Client: What is the target?

Consultant: A PRC-barrel domain-containing protein from Cuniculiplasma, possibly just one domain of it. The site spans several strands, neighbouring loops and short helices.

Client: The target sequence is: MNYIAMTLKRLKKVSGKSIATSDGRIVGRIVDFITDEGTGSIMEILAVPAPGKIENLKKDMDGRYIIPYSIVRPGQDFLVVDAEKLRRLK

The starting binder, a 116-residue nanobody, is: QVQLQESGGGLVQAGGSLRLSCVASGRTISFDAMVWFRQAPGKERKFVAAILLDIERYAESVKGRFTISRDNAKNTVHLQMNSLKPEDTAVYYCHSQELGGEASYWGKGTQVTVSS

Consultant: Numbering is sequential along each chain, with no antibody scheme. All structures and binding effects here are computed, not measured. Each mutant is built on and compared with the incumbent, the best design so far.

Client: In the binder's CDR2, I51 grazes target F33, and L52 rests against F33, I45 and Y69. Does I51M with L52Y leave binding unchanged?

Consultant: No, predicted binding drops sharply, with no reliable pose. Tyrosine may crowd that hydrophobic patch, but either mutation could be responsible.

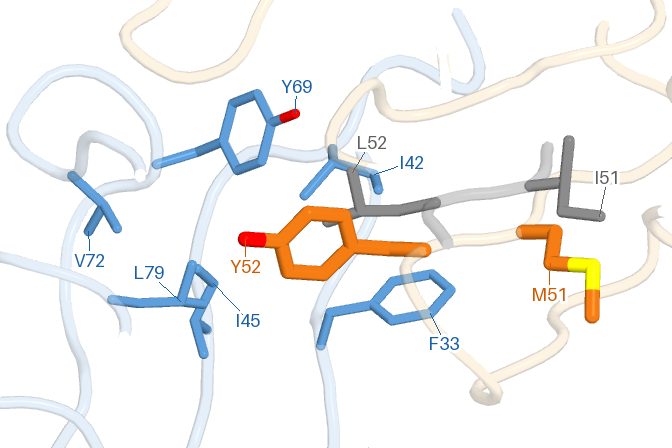
L52Y and I51M near target F33, I45 and Y69, with old side chains gray, new ones orange and target residues blue. Dashes in these pictures mark polar contacts in a single prediction; the discussion ignores those that don't recur across predictions.

Client: Binder D54 forms a salt bridge with target K17. Does the D54L mutant lose affinity?

Consultant: Yes, predicted affinity falls and the pose becomes uncertain. Leucine cannot pair with lysine's charge, which probably explains it.

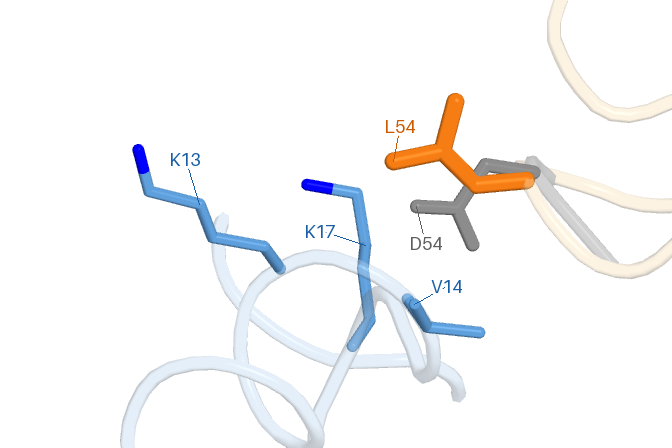
D54L near target K13, V14 and K17.

Client: Binder I55 lies along target I30 to F33. In CDR3, L99 touches Y69, V72 to P74 and L79, while G100 makes backbone hydrogen bonds with Y69 and V72. What do I55Y, L99I and G100L do?

Consultant: Predicted binding holds steady, so the incumbent stays. Y55 hydrogen-bonds to target K17 but leaves I30, I99 loses L79, and L100 reaches I71, R73, D82 and K85. Gains and losses may cancel.

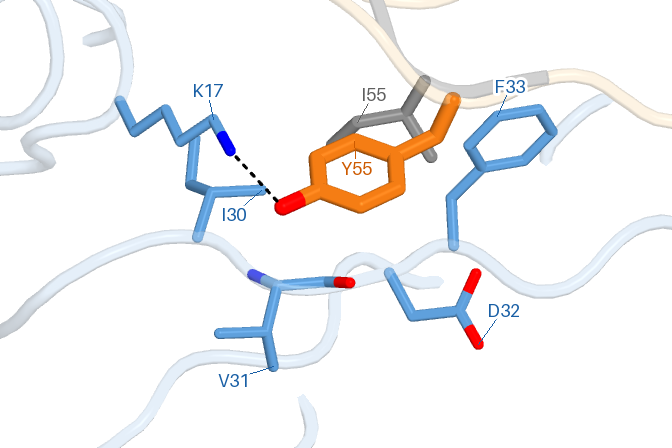
I55Y near target K17 and I30 to F33.

Client: Binder A33, in CDR1, touches target I42 and bonds to Y69 through its backbone. Binder R57 pairs with target D32, leans on F33 and hydrogen-bonds to its backbone. A33K, I55L and R57F: gain, loss or wash?

Consultant: A large predicted loss, without a dependable pose. Phenylalanine cannot keep the salt bridge and lysine may not fit alanine's space, though neither is tested alone.

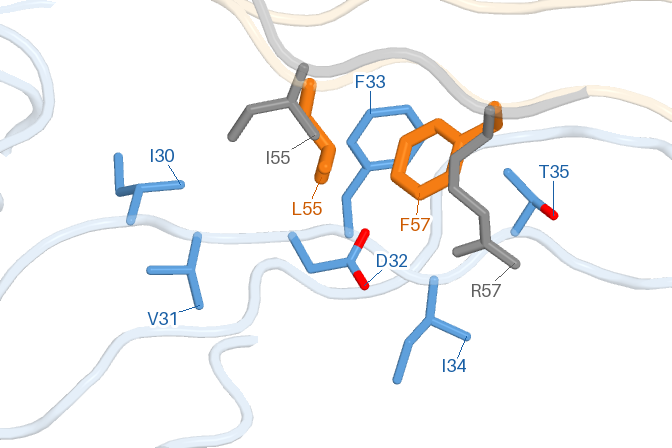
I55L and R57F overlaid on the incumbent's pose, near target I30 to T35.

Client: Binder A50 sits against target F33. Is A50E with I55L likely to be stickier?

Consultant: No, likely far less sticky, and no convincing pose emerges. Burying a charge against an aromatic ring could be costly, but I55L may contribute.

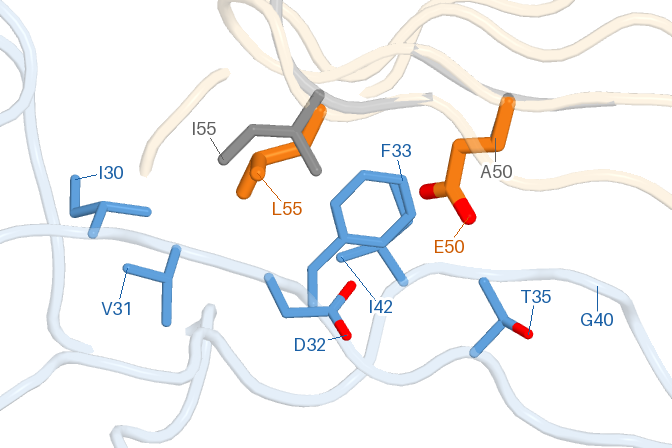
I55L and A50E overlaid on the incumbent's pose, near target V31, F33 and I42.

Client: Binder Q97, in CDR3, contacts target I42 and Y69 and hydrogen-bonds to both. Does Q97I leave binding unchanged?

Consultant: No, predicted binding goes up, making this the incumbent. I97 only brushes target G40, S41, I42 and Y69, while binder E98 gains a backbone bond to Y69. A nonpolar side chain may suit these surroundings, but the contacts don't clearly explain the gain.

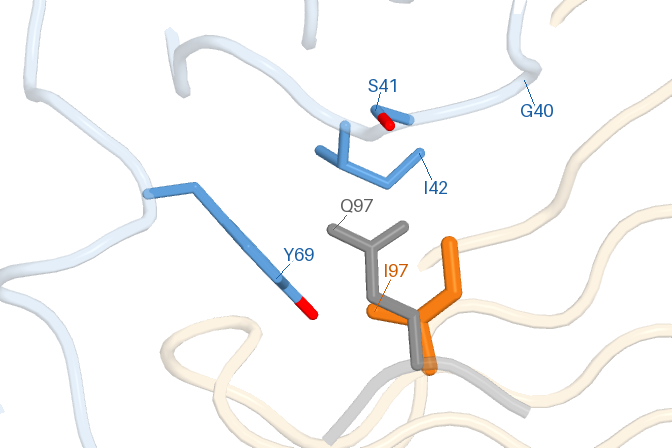
Q97I near target G40, S41, I42 and Y69.

Client: Binder L52 now touches target F33 and I45, and L99 keeps its side-chain contacts around P74. Does L52G with L99R lose affinity?

Consultant: Yes, heavily in the prediction, leaving no credible pose. Both mutations remove a leucine from a largely hydrophobic surface, so either could matter.

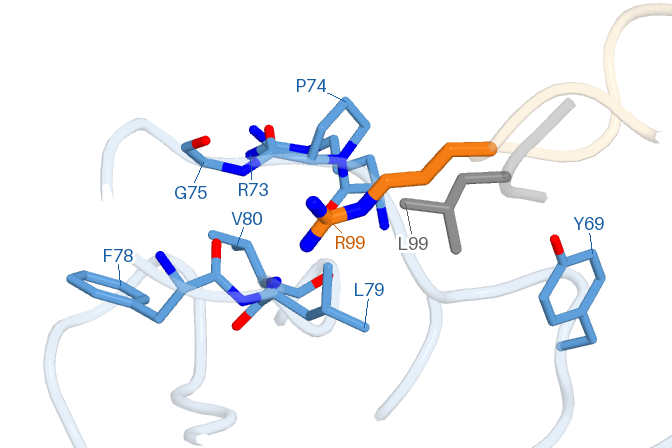
L99R overlaid on the incumbent's pose, near target Y69, R73, P74 and L79.

Client: Binder A50 still meets target F33, and G100 bonds to the V72 backbone. What do A50F and G100I do?

Consultant: They greatly weaken predicted binding, and the pose is unresolved. Position 50 may lack room for a ring, or branched isoleucine may strain CDR3.

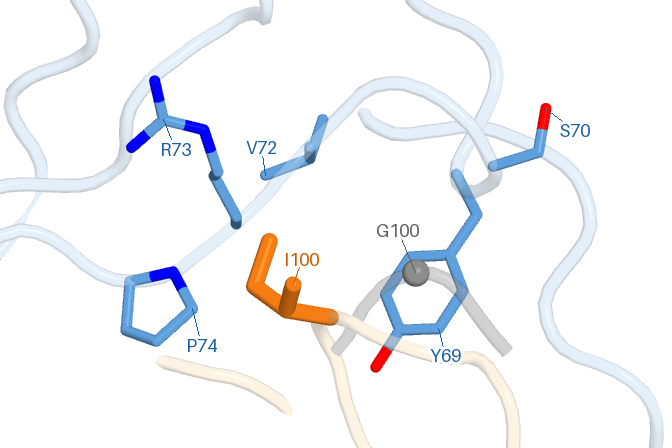
G100I overlaid on the incumbent's pose, near target Y69, V72 and R73.

Client: Binder R57 still holds target D32 and F33. Quick check on R57Y: gain, loss or wash?

Consultant: A large predicted loss, with no trustworthy pose. This mutation stands alone, suggesting that an aromatic ring cannot replace the positive charge facing D32.

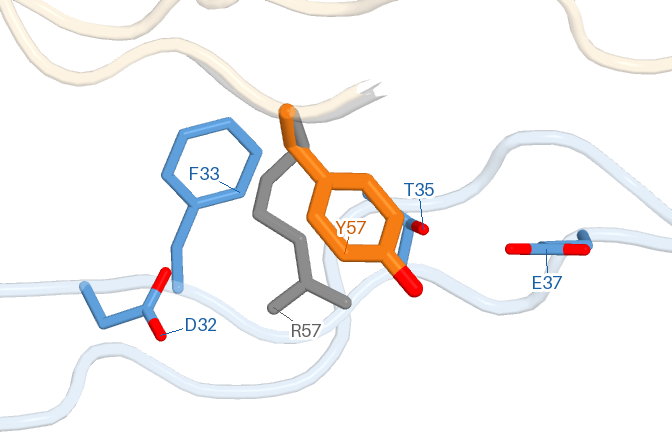
R57Y overlaid on the incumbent's pose, near target D32, F33 and T35.

Client: Binder D54, R57 and G100 engage target K17, D32 and V72, respectively. Are D54E, R57N and G100Y likely to make it stickier?

Consultant: No, likely much less sticky, with no settled pose. Losing the charge at 57 is a plausible cause, though the other mutations may add to it.

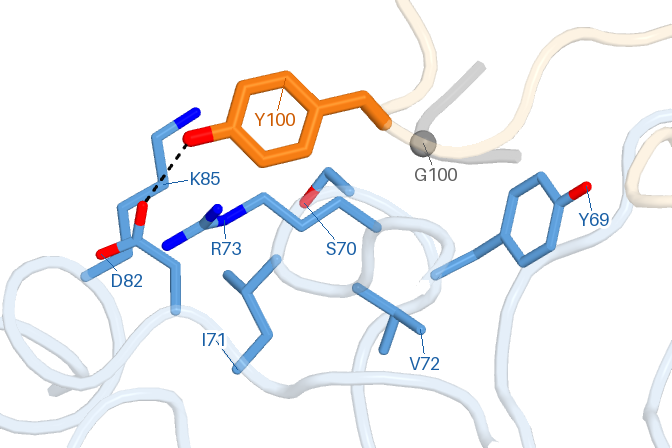
G100Y near target Y69, V72, R73 and K85.

Client: Binder F31, in CDR1, covers target P74 and L79, R57 pairs with D32, and A103 has no stable contact. Do F31Q, R57K and A103H leave binding unchanged?

Consultant: No, predicted binding rises, and this becomes the incumbent. Q31 keeps P74 and hydrogen-bonds to the target's G75 backbone, K57 preserves arginine's interactions, and H103 makes no lasting contact. The new bond may help, but credit cannot be separated.

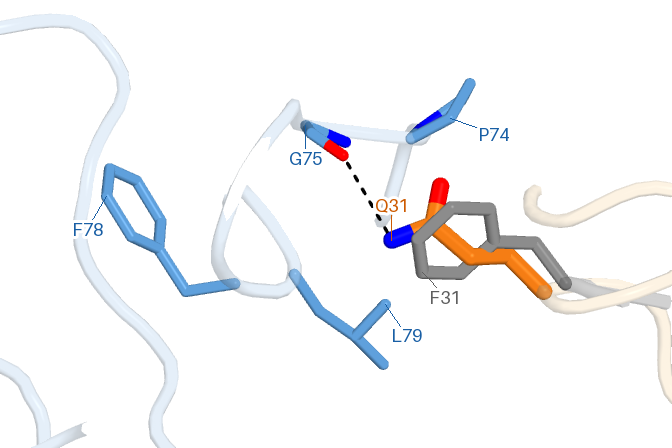
F31Q near target P74, G75 and L79.

Client: Here binder D54 has no persistent contact, K57 holds target D32 and F33, and L99 touches Y69, R73, P74 and L79. Does combining D54N, K57R and L99K lose affinity?

Consultant: Yes, the predicted loss is large. N54 stays unengaged, and R57 keeps the salt bridge but misses the backbone bond. K99 leaves Y69, R73 and P74 and bonds to the G75 backbone, while binder Q31 loses its bond there. Lysine probably suits this patch poorly.

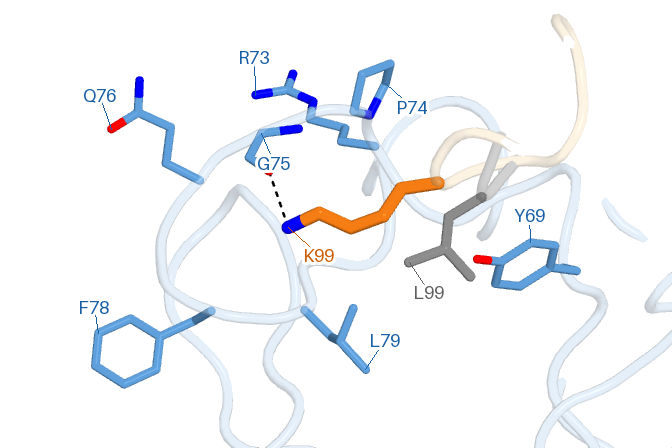
L99K near target R73, P74, G75 and L79.

Client: Binder S104, in CDR3, has no regular partner. What does S104H do?

Consultant: Nothing notable in the prediction, so the incumbent stays. Histidine reaches target S41, apparently too peripheral a contact to matter.

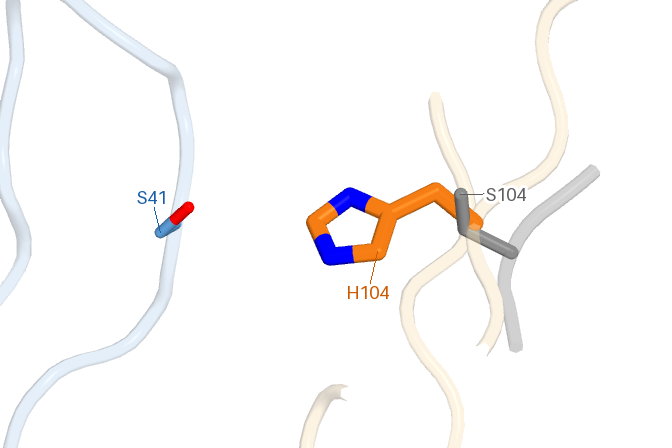
S104H near target S41.

Client: Binder E56 has no steady contact, and L99 still touches target Y69, R73, P74 and L79. E56T with L99P: gain, loss or wash?

Consultant: A large predicted gain, giving a new incumbent. T56 skims target F33, P99 keeps R73, P74 and L79, and binder Q31 adds a bond to the F78 backbone. Proline may stiffen CDR3, and removing a negative charge near target D32 may help; neither is isolated.

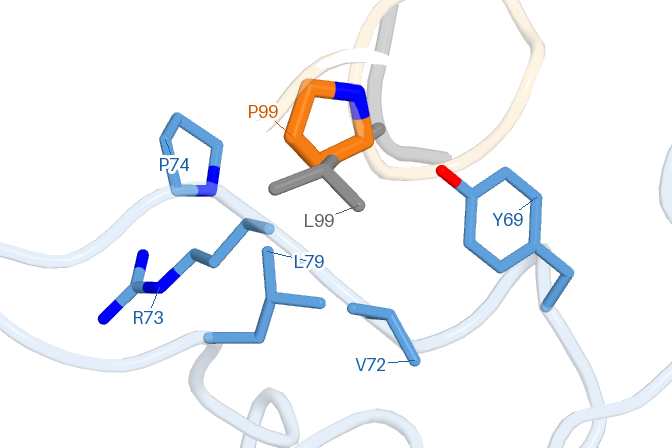
L99P near target R73, P74 and L79.

Client: With binder P99 against target R73, P74 and L79, is P99G likely to be stickier?

Consultant: No, likely far less sticky. Glycine makes only glancing contacts, although binder G100 regains its backbone bond with Y69. Proline's packing, rigidity or both seem important.

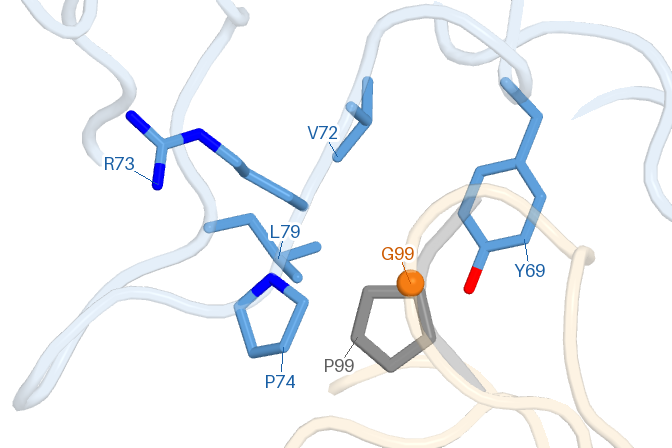
P99G near target R73, P74 and L79.

Client: Binder Q31 touches target P74 and L79 and bonds to the G75 and F78 backbones, I97 brushes I42, and G100 bonds to V72. Do Q31M, I97V and G100L leave binding unchanged?

Consultant: No, predicted binding falls steeply. M31 touches more of the loop but loses both hydrogen bonds, V97 sits against I42, and L100 adds contacts from I71 to R73 and with K85. G100L appeared earlier in a neutral mutant, so the lost bonds are a reasonable but unproven suspect.

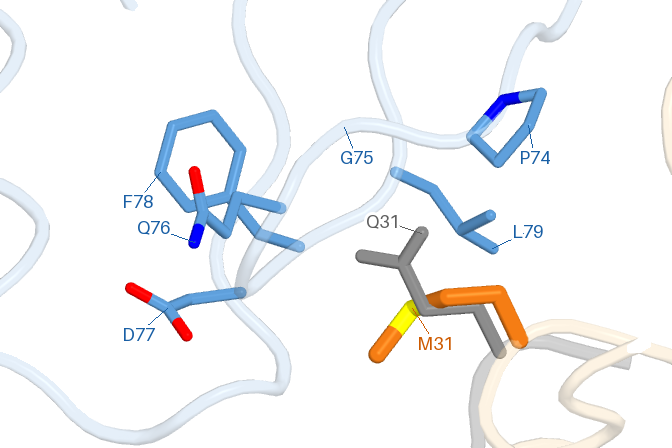
Q31M near target P74, G75, F78 and L79.

Client: Which design is best overall?

Consultant: The one carrying F31Q, E56T, R57K, Q97I, L99P and A103H. It has a confidently modelled interface and far better predicted binding than the start.

Its sequence is: QVQLQESGGGLVQAGGSLRLSCVASGRTISQDAMVWFRQAPGKERKFVAAILLDITKYAESVKGRFTISRDNAKNTVHLQMNSLKPEDTAVYYCHSIEPGGEHSYWGKGTQVTVSS

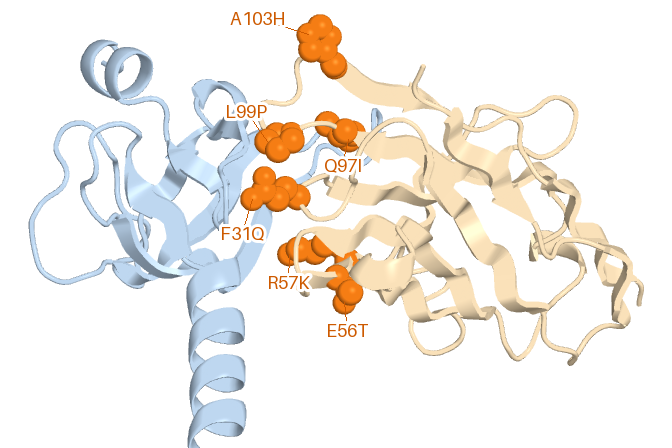
The final complex, with the target pale blue, the binder pale orange and mutated side chains as orange spheres.

Client: What does this target want from a binder?

Consultant: The predictions favor nonpolar CDR2 residues around target F33: small A50, with L52 and I55. They favor a positive charge at binder 57 for target D32, and aspartate at 54 near K17. Around target P74 and L79, they favor proline at 99 and probably glutamine at 31, which bonds to the loop's backbone. Isoleucine beats glutamine at 97, G100 supplies a backbone bond to target V72, and framework F37 and F47 cover the target's E37 to G40 loop.

Avoid uncharged residues at 57, leucine at 54 and glycine at 99. Positive charges at 99, bulk at 50 and replacements at 52 also look risky, though they appear only alongside other mutations.